# Designing a minibinder against a bacterial HAD family phosphatase

The target was a bacterial phosphatase of the haloacid dehalogenase (HAD) family, possibly a single domain of a larger protein. The site considered here was a surface formed by several helices, a strand and the neighbouring loops. The binder was a helical miniprotein of 94 residues.

Target sequence: MTAISFVYFDVGGVAIKDFSDTNQWERTLDYLGIPRSLQSEVNKIFKEKDDAMCEGKFHLDEYIPLLNHRLNLAIPNGTLLQEYVIDNFAVNKGIHELIAETKRKVKVGLLTDMYKDMFNDILKKGLLPPTNWDVIIDSSVVGVRKPYEEIYKIAEEMAGVKPEEILFIDNKQKNLDPAVKRGWQTHRYDSSNYRLANQLLAEFLQNNIYKSSQTS

Starting binder sequence: MSREEREKRFREALEAFKESSEASREAIVEVLEAMEAGFLGEESEESAKKVMEEKLRKLSKEELRKVARQIASVLGPWSEDFKEVQRLIARLLL

Modelled complex:
Amino acid sequence: MTAISFVYFDVGGVAIKDFSDTNQWERTLDYLGIPRSLQSEVNKIFKEKDDAMCEGKFHLDEYIPLLNHRLNLAIPNGTLLQEYVIDNFAVNKGIHELIAETKRKVKVGLLTDMYKDMFNDILKKGLLPPTNWDVIIDSSVVGVRKPYEEIYKIAEEMAGVKPEEILFIDNKQKNLDPAVKRGWQTHRYDSSNYRLANQLLAEFLQNNIYKSSQTS
Amino acid sequence: MSREEREKRFREALEAFKESSEASREAIVEVLEAMEAGFLGEESEESAKKVMEEKLRKLSKEELRKVARQIASVLGPWSEDFKEVQRLIARLLL
């Protein structure tokens, strides 16, 4: 197996605790006052715009007038939906030490899908560890998202190492599959249980990155 | 961040890169000078972007990677100025 020399971390459901594998999105729709009978239709509308949002074309708050128009709702147009969503994210404290130790051994970067301005808002909230990232690939900045091939091509070029030297850590298999096809190494992170996921990730990093350094 | 603070950061970044020993120093200085000219109103933003793109287009992929990393290390990866450079580089890599 080729030694890992660059690690890409996902942000949501990996570097931070987002809504992945929770009911917090449903609770957000409840907070907006959206009747339960309409929530399936709201989710369809979100899905229609998700690529545009992750490409940086559409701020999450702009969704409010769209919902009001499409579904004849009366959610206040000044609603700060993105702020509310980010206020409900949490620090993944258990991964901070793993990221720091990895950075001491190899280069580290972020490969993340973000809505317009969301990454900066996450930083202002203090949710990410204070790491000096070697590369940040933000879908809303580069204009393409996971799992489309183009974002992996950009990430690979920016990493500047051979594909087989890249480890990608993500909580969604659909995002890992294109990385596998490019010859990257991957680790599936289970955001339904952060404590166990961090333990398994620590064991993986110990065996595949940290032990290699100790033999010298 | 205020306009004045951004202008100050551009100037500090430019001076730091002029003093660096990085292999991509000249390319970084040229990109930052094009940004500064647009930022100070000496060139339109559209003209400054075209000059930046012309200079970036001449770089190898390795040089583009180094420029992006060096700009991020000085200006911060979250600054609006870095995002614009990253967008240009992303288009050139595709």

All structures and binding outcomes described here came from computation, and none was measured. Each variant carried one change and was compared with the parent sequence, meaning the best design up to that point. The first parent was the starting design, which the model could not place on the target with confidence.

## The binder's C-terminal region

Changing lysine 83 to histidine, in helix 5 of the binder, reduced predicted binding. Histidine is shorter than lysine and usually uncharged, but neither sequence had a reliable pose, so no contact could account for the difference. The change was discarded.

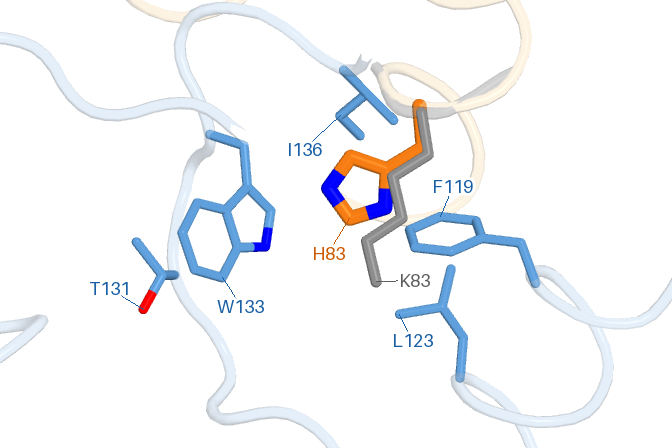
Lysine 83 (gray) to histidine (orange), with the old binder laid onto the new pose and target residues Phe119, Leu123, Thr131, Trp133 and Ile136 in blue. Here and below, any dashes link polar atoms that lie close in one sampled model; only those that persist from model to model count as bonds in the text.

A variant with leucine 94 changed to asparagine was also less likely to bind, by the model. The binder's terminal residue went from hydrophobic to polar, but its position on the target remained uncertain in both forms. Leu94 was retained.

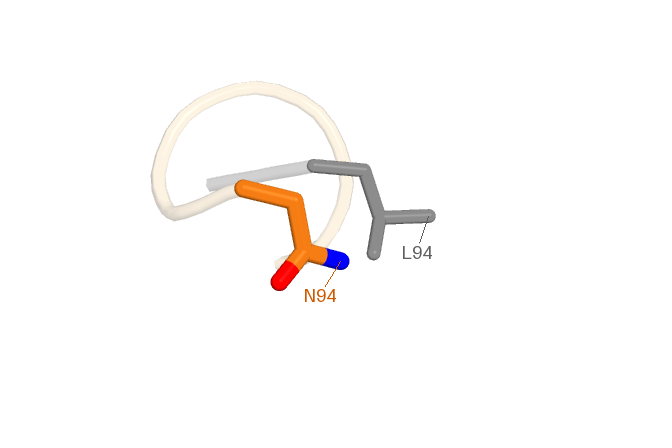
Leucine 94 to asparagine, with the old binder laid onto the new pose and no target residue near enough to draw.

Changing glutamate 80 to lysine reduced predicted binding. This reversed a charge in helix 5, and again there was no trustworthy complex from which to draw an explanation. The parent sequence was kept.

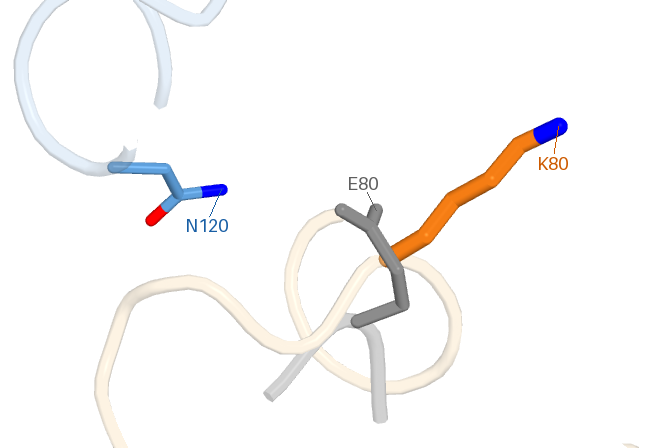
Glutamate 80 to lysine, shown with target Asn120.

With glutamine 86 changed to isoleucine, predicted binding improved. The binder now took up a defined position, in which Ile86 of helix 5 packed against the target's Val141. A branched hydrocarbon suits a valine surface better than an amide, which loses favorable contacts with water on burial, so this pairing may have helped to anchor the helix. The variant became the parent sequence.

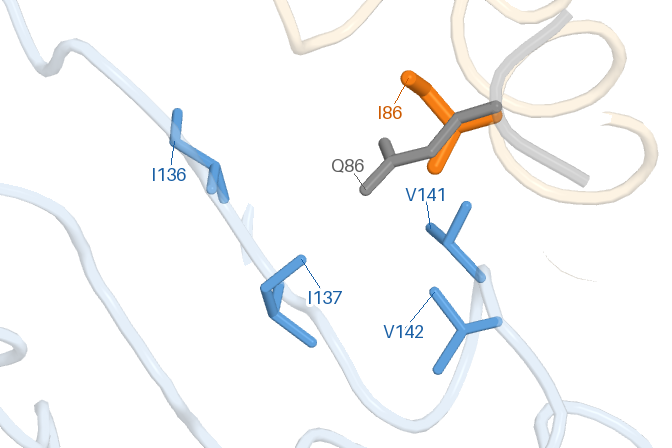
Glutamine 86 to isoleucine, shown with target Ile136, Ile137, Val141 and Val142.

## Helices 4 and 5 and the loop between them

Changing alanine 68 to glutamine, in helix 4, greatly reduced predicted binding. The alanine had rested against the target's Met158, and with glutamine the complex could no longer be modelled with confidence. The longer side chain probably lacked room where the helix approached the target. Alanine stayed.

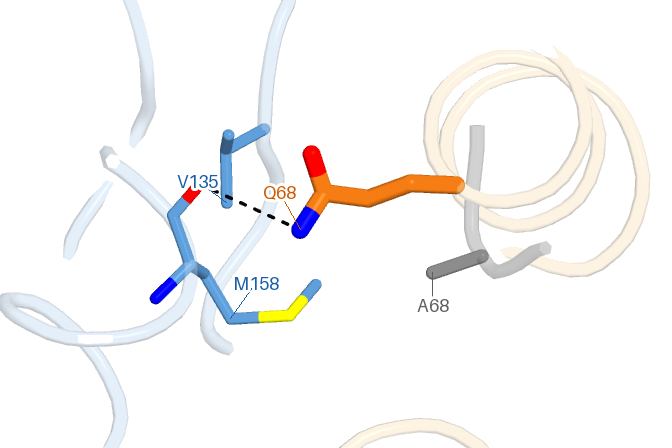
Alanine 68 to glutamine, shown with target Val135 and Met158.

Changing tryptophan 78 to glutamate, in the connecting loop, made the binder more likely to bind, by the model. Tryptophan had packed against the target's Asn120 and Leu123, whereas glutamate kept only the backbone hydrogen bond to Asn120. Elsewhere, the binder's Lys83 exchanged a salt bridge with target Asp117 for a hydrogen bond to Asn120, and its Arg69 came to lie against target Lys107.

The contacts did not clearly explain this gain. Removing the bulky ring may have let the loop and its neighbours settle more comfortably, a reminder that a large side chain can touch the target without being the best choice. Glu78 was carried forward.

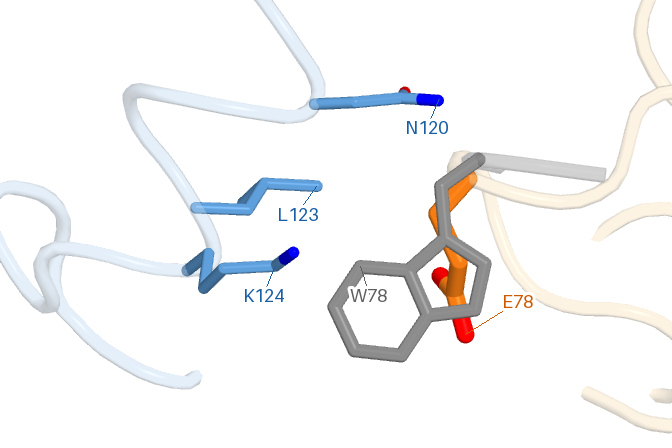
Tryptophan 78 to glutamate, shown with target Asn120, Leu123 and Lys124.

Predicted binding fell sharply when glutamate 80 was changed to tyrosine. The glutamate had sat near the target's Asp117, an apparently unfavorable pairing of like charges. Tyrosine removed that pairing but made no lasting contact of its own, and the binder's Leu94 lost its packing against target Lys153. Since lysine had also fared worse here, the glutamate may have served the binder itself, perhaps by stabilizing the start of helix 5. It was retained.

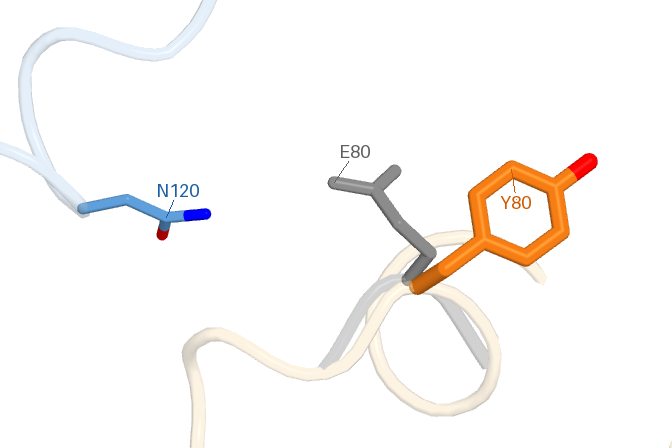
Glutamate 80 to tyrosine, shown with target Asn120.

## Helix 4 beside the target's Glu157

Changing arginine 65 to leucine left the binder much less likely to bind, by the model. Arginine had donated a hydrogen bond to the backbone of the target's Glu157 while packing against Glu157, Met158 and Gly160. Leucine still touched the first two, but its side chain could not form the hydrogen bond and no longer reached Gly160. The binder's Arg69 also lost contact with target Lys107. The change was not adopted.

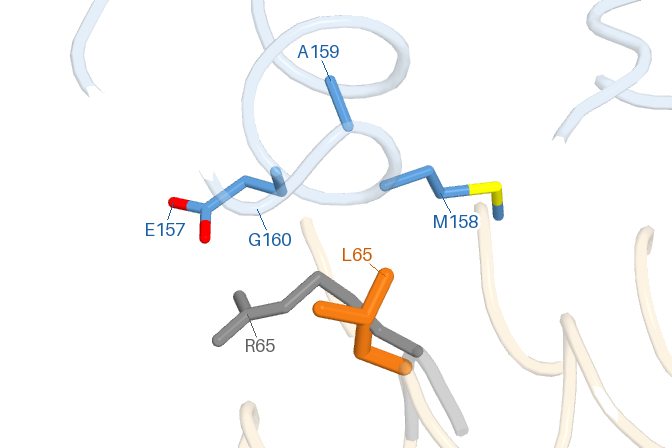
Arginine 65 to leucine, shown with target Glu157, Met158, Ala159 and Gly160.

Changing arginine 65 to lysine greatly reduced predicted binding as well. Lysine preserved the positive charge, lay against target Glu157 and formed a salt bridge with it. However, the hydrogen bond to that residue's backbone disappeared, along with the packing on Met158 and Gly160. The binder's Arg69 lost both its contact with target Lys107 and a hydrogen bond to the backbone of Ala159. Charge alone thus seemed insufficient, and the parent sequence stood.

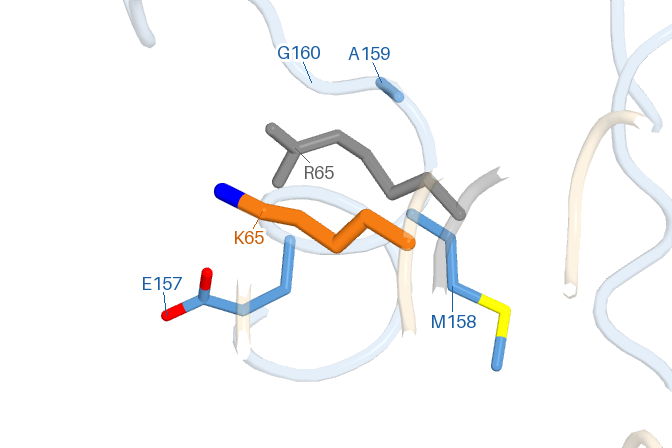
Arginine 65 to lysine, shown with target Glu157, Met158, Ala159 and Gly160.

A change of arginine 65 to proline reduced predicted binding, though less severely. Proline touched only target Glu157, the binder's Lys61 lost its salt bridge to that residue, and Arg69 moved away from target Lys107. In possible compensation, Arg69 took up a hydrogen bond to the Glu157 backbone and packed on Met158, while the binder's Glu78 met target Leu123.

Arg65 was kept. All three replacements had lost its backbone hydrogen bond and its contact with Gly160, suggesting that the reach and shape of the guanidinium group suited this end of the target helix.

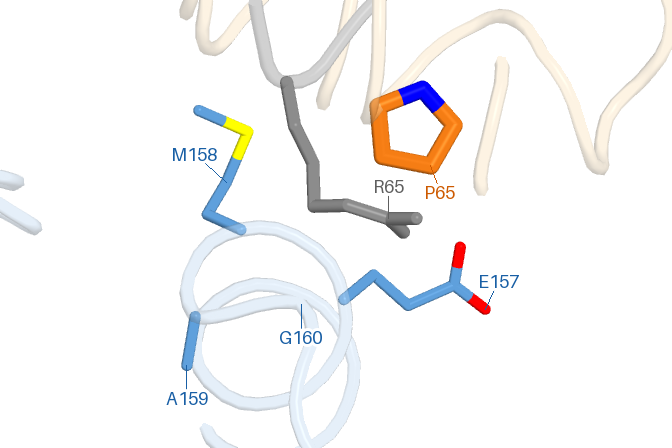
Arginine 65 to proline, shown with target Glu157, Met158, Ala159 and Gly160.

## Helix 5 and its flanking loops

When leucine 94 was changed to serine, predicted binding was greatly reduced. Leucine had packed against the target's Glu150, Lys153 and Ile154, with a backbone hydrogen bond to Lys153. Serine kept only the contact with Glu150. Together with the asparagine result, this suggested a need for a sizeable nonpolar side chain, able to cover isoleucine and the hydrocarbon portions of charged residues. Leucine remained.

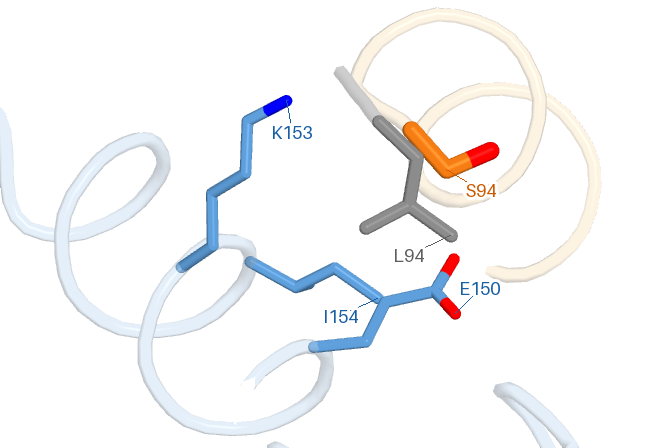
Leucine 94 to serine, shown with target Glu150, Lys153 and Ile154.

Changing alanine 90 to tryptophan made binding far less likely, by the model. The alanine methyl group had fitted against the target's Val142 and Ile154, and the variant had no dependable pose. Although these neighbours were hydrophobic, the space between them was probably too shallow for an indole ring. The change was discarded.

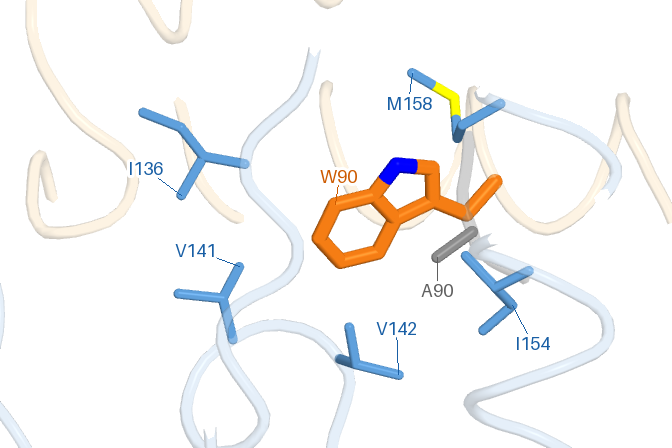
Alanine 90 to tryptophan, shown with target Ile136, Val141, Val142, Ile154 and Met158.

The change of proline 77 to isoleucine improved predicted binding. Proline, in the loop before helix 5, had packed against the target's Phe119, Leu123 and Ile136. Isoleucine contacted Leu123 and Ile136, and the binder's Arg69 ceased to pack on target Lys107. No new contact explained the gain, but isoleucine may have fitted this hydrophobic patch more closely or freed the loop from proline's backbone constraint. This variant became the parent sequence.

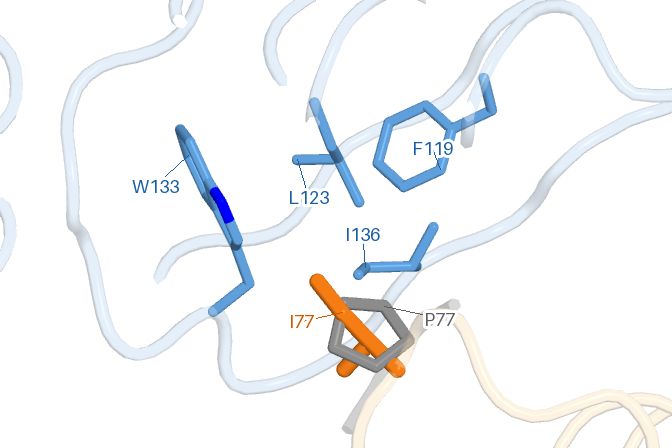
Proline 77 to isoleucine, shown with target Phe119, Leu123, Trp133 and Ile136.

Changing isoleucine 89 to tyrosine caused a large reduction in predicted binding. Isoleucine had only grazed the target's Met158, yet with tyrosine the model lost confidence in the binder's placement. The larger ring may have crowded the interface or disturbed the packing of helix 5 within the binder. Ile89 was retained.

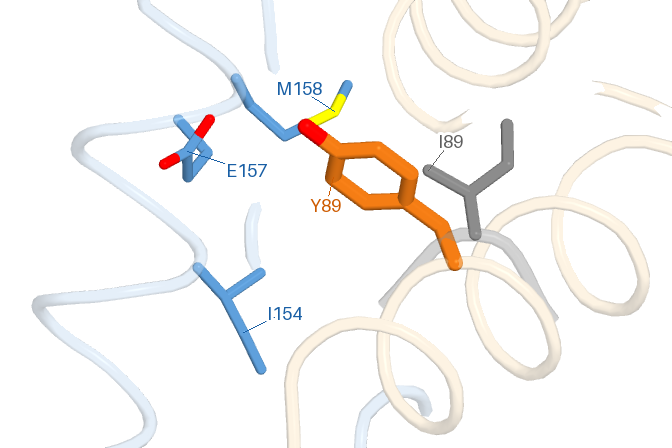
Isoleucine 89 to tyrosine, shown with target Ile154, Glu157 and Met158.

## Helices 4 and 1

With alanine 72 changed to glutamine, the binder was more likely to bind, by the model. Alanine had made no persistent contact from this position in helix 4, whereas glutamine reached the backbone of the target's Trp133 and formed a hydrogen bond. The binder's Arg69 also left the like charge of target Lys107, gaining a hydrogen bond to Asn132 and packing against Asp134. The gain plausibly came from this small polar network along the target loop. Gln72 was carried forward.

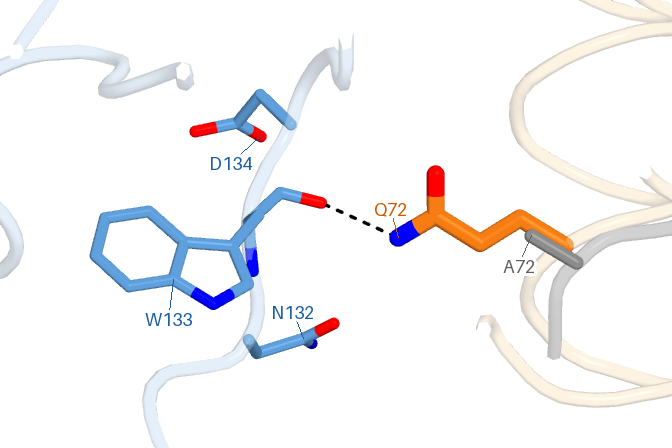
Alanine 72 to glutamine, shown with target Asn132, Trp133 and Asp134.

Changing phenylalanine 10 to leucine left predicted binding essentially unchanged. Neither residue, in helix 1, made a sustained contact with the target, and the exchange preserved hydrophobic character. The parent sequence was kept.

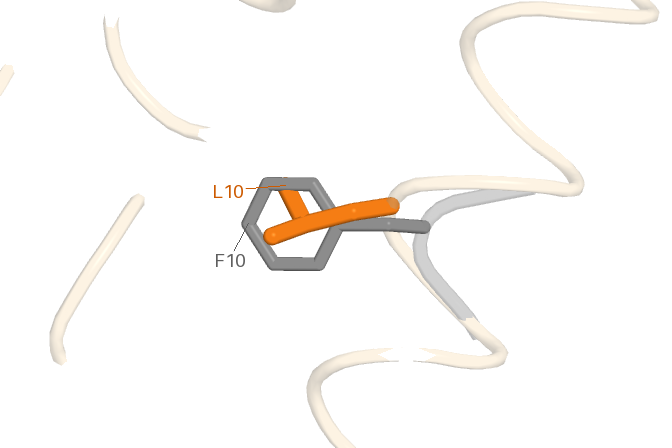
Phenylalanine 10 to leucine, with no target residue near enough to draw.

Predicted binding was also about the same after a change of alanine 68 to serine. Both side chains only brushed the target's Met158. Set beside the glutamine result in an earlier parent, this suggested that size mattered more than polarity here. Serine offered no clear advantage and was not adopted.

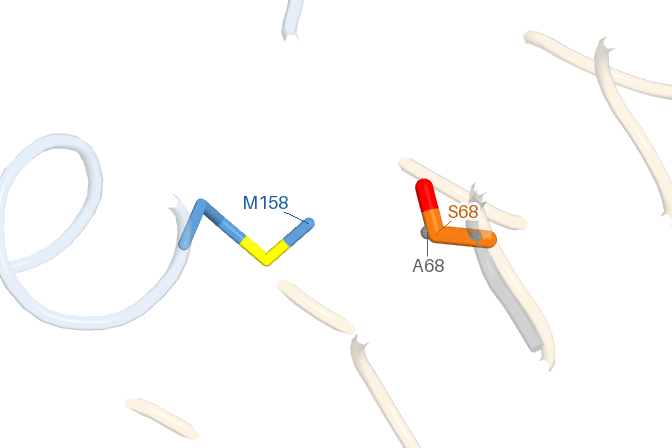
Alanine 68 to serine, shown with target Met158.

## The assembled interface

The best design combined glutamine 86 to isoleucine, tryptophan 78 to glutamate, proline 77 to isoleucine and alanine 72 to glutamine. By the model, it was far more likely to bind than the starting design, and its interface was predicted with confidence.

Final binder sequence: MSREEREKRFREALEAFKESSEASREAIVEVLEAMEAGFLGEESEESAKKVMEEKLRKLSKEELRKVARQIQSVLGIESEDFKEVIRLIARLLL

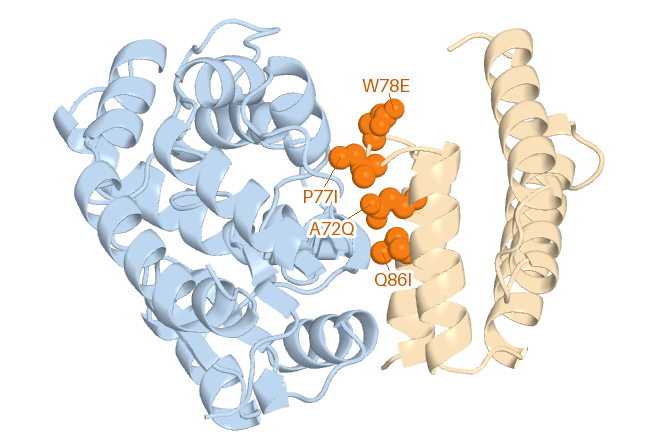
The whole final complex, with the target in pale blue, the binder in pale orange and the side chains that differ from the start as orange spheres.

The predictions favored a binder that covered the target's hydrophobic surface with aliphatic side chains of well-matched size. Binder Ile77 lay against target Phe119, Leu123 and Ile136 in the final model, and Ile86 against Val141. The small Ala90 fitted against Val142 and Ile154, Leu93 against Glu157 and Met158, and Leu94 against Glu150 and Ile154.

Around this core, the predictions favored long polar side chains that reached the target's backbone, notably binder Arg65 at target Glu157 and Gln72 at Trp133. The model also showed binder Arg87 bonded to the Val141 backbone, salt bridges from Lys61 to target Glu157 and from Arg69 to Asp134, and hydrogen bonds from Lys83 and the Glu78 backbone to target Asn120. These supporting contacts were not tested individually in the docked binder.

The predictions disfavored larger side chains such as glutamine at binder position 68, tyrosine at 89 and tryptophan at 90, as well as small polar residues at 94 and each replacement tried for Arg65. They preferred glutamate to tryptophan at 78, and to lysine or tyrosine at 80, even though Glu80 lay near a like charge on the target.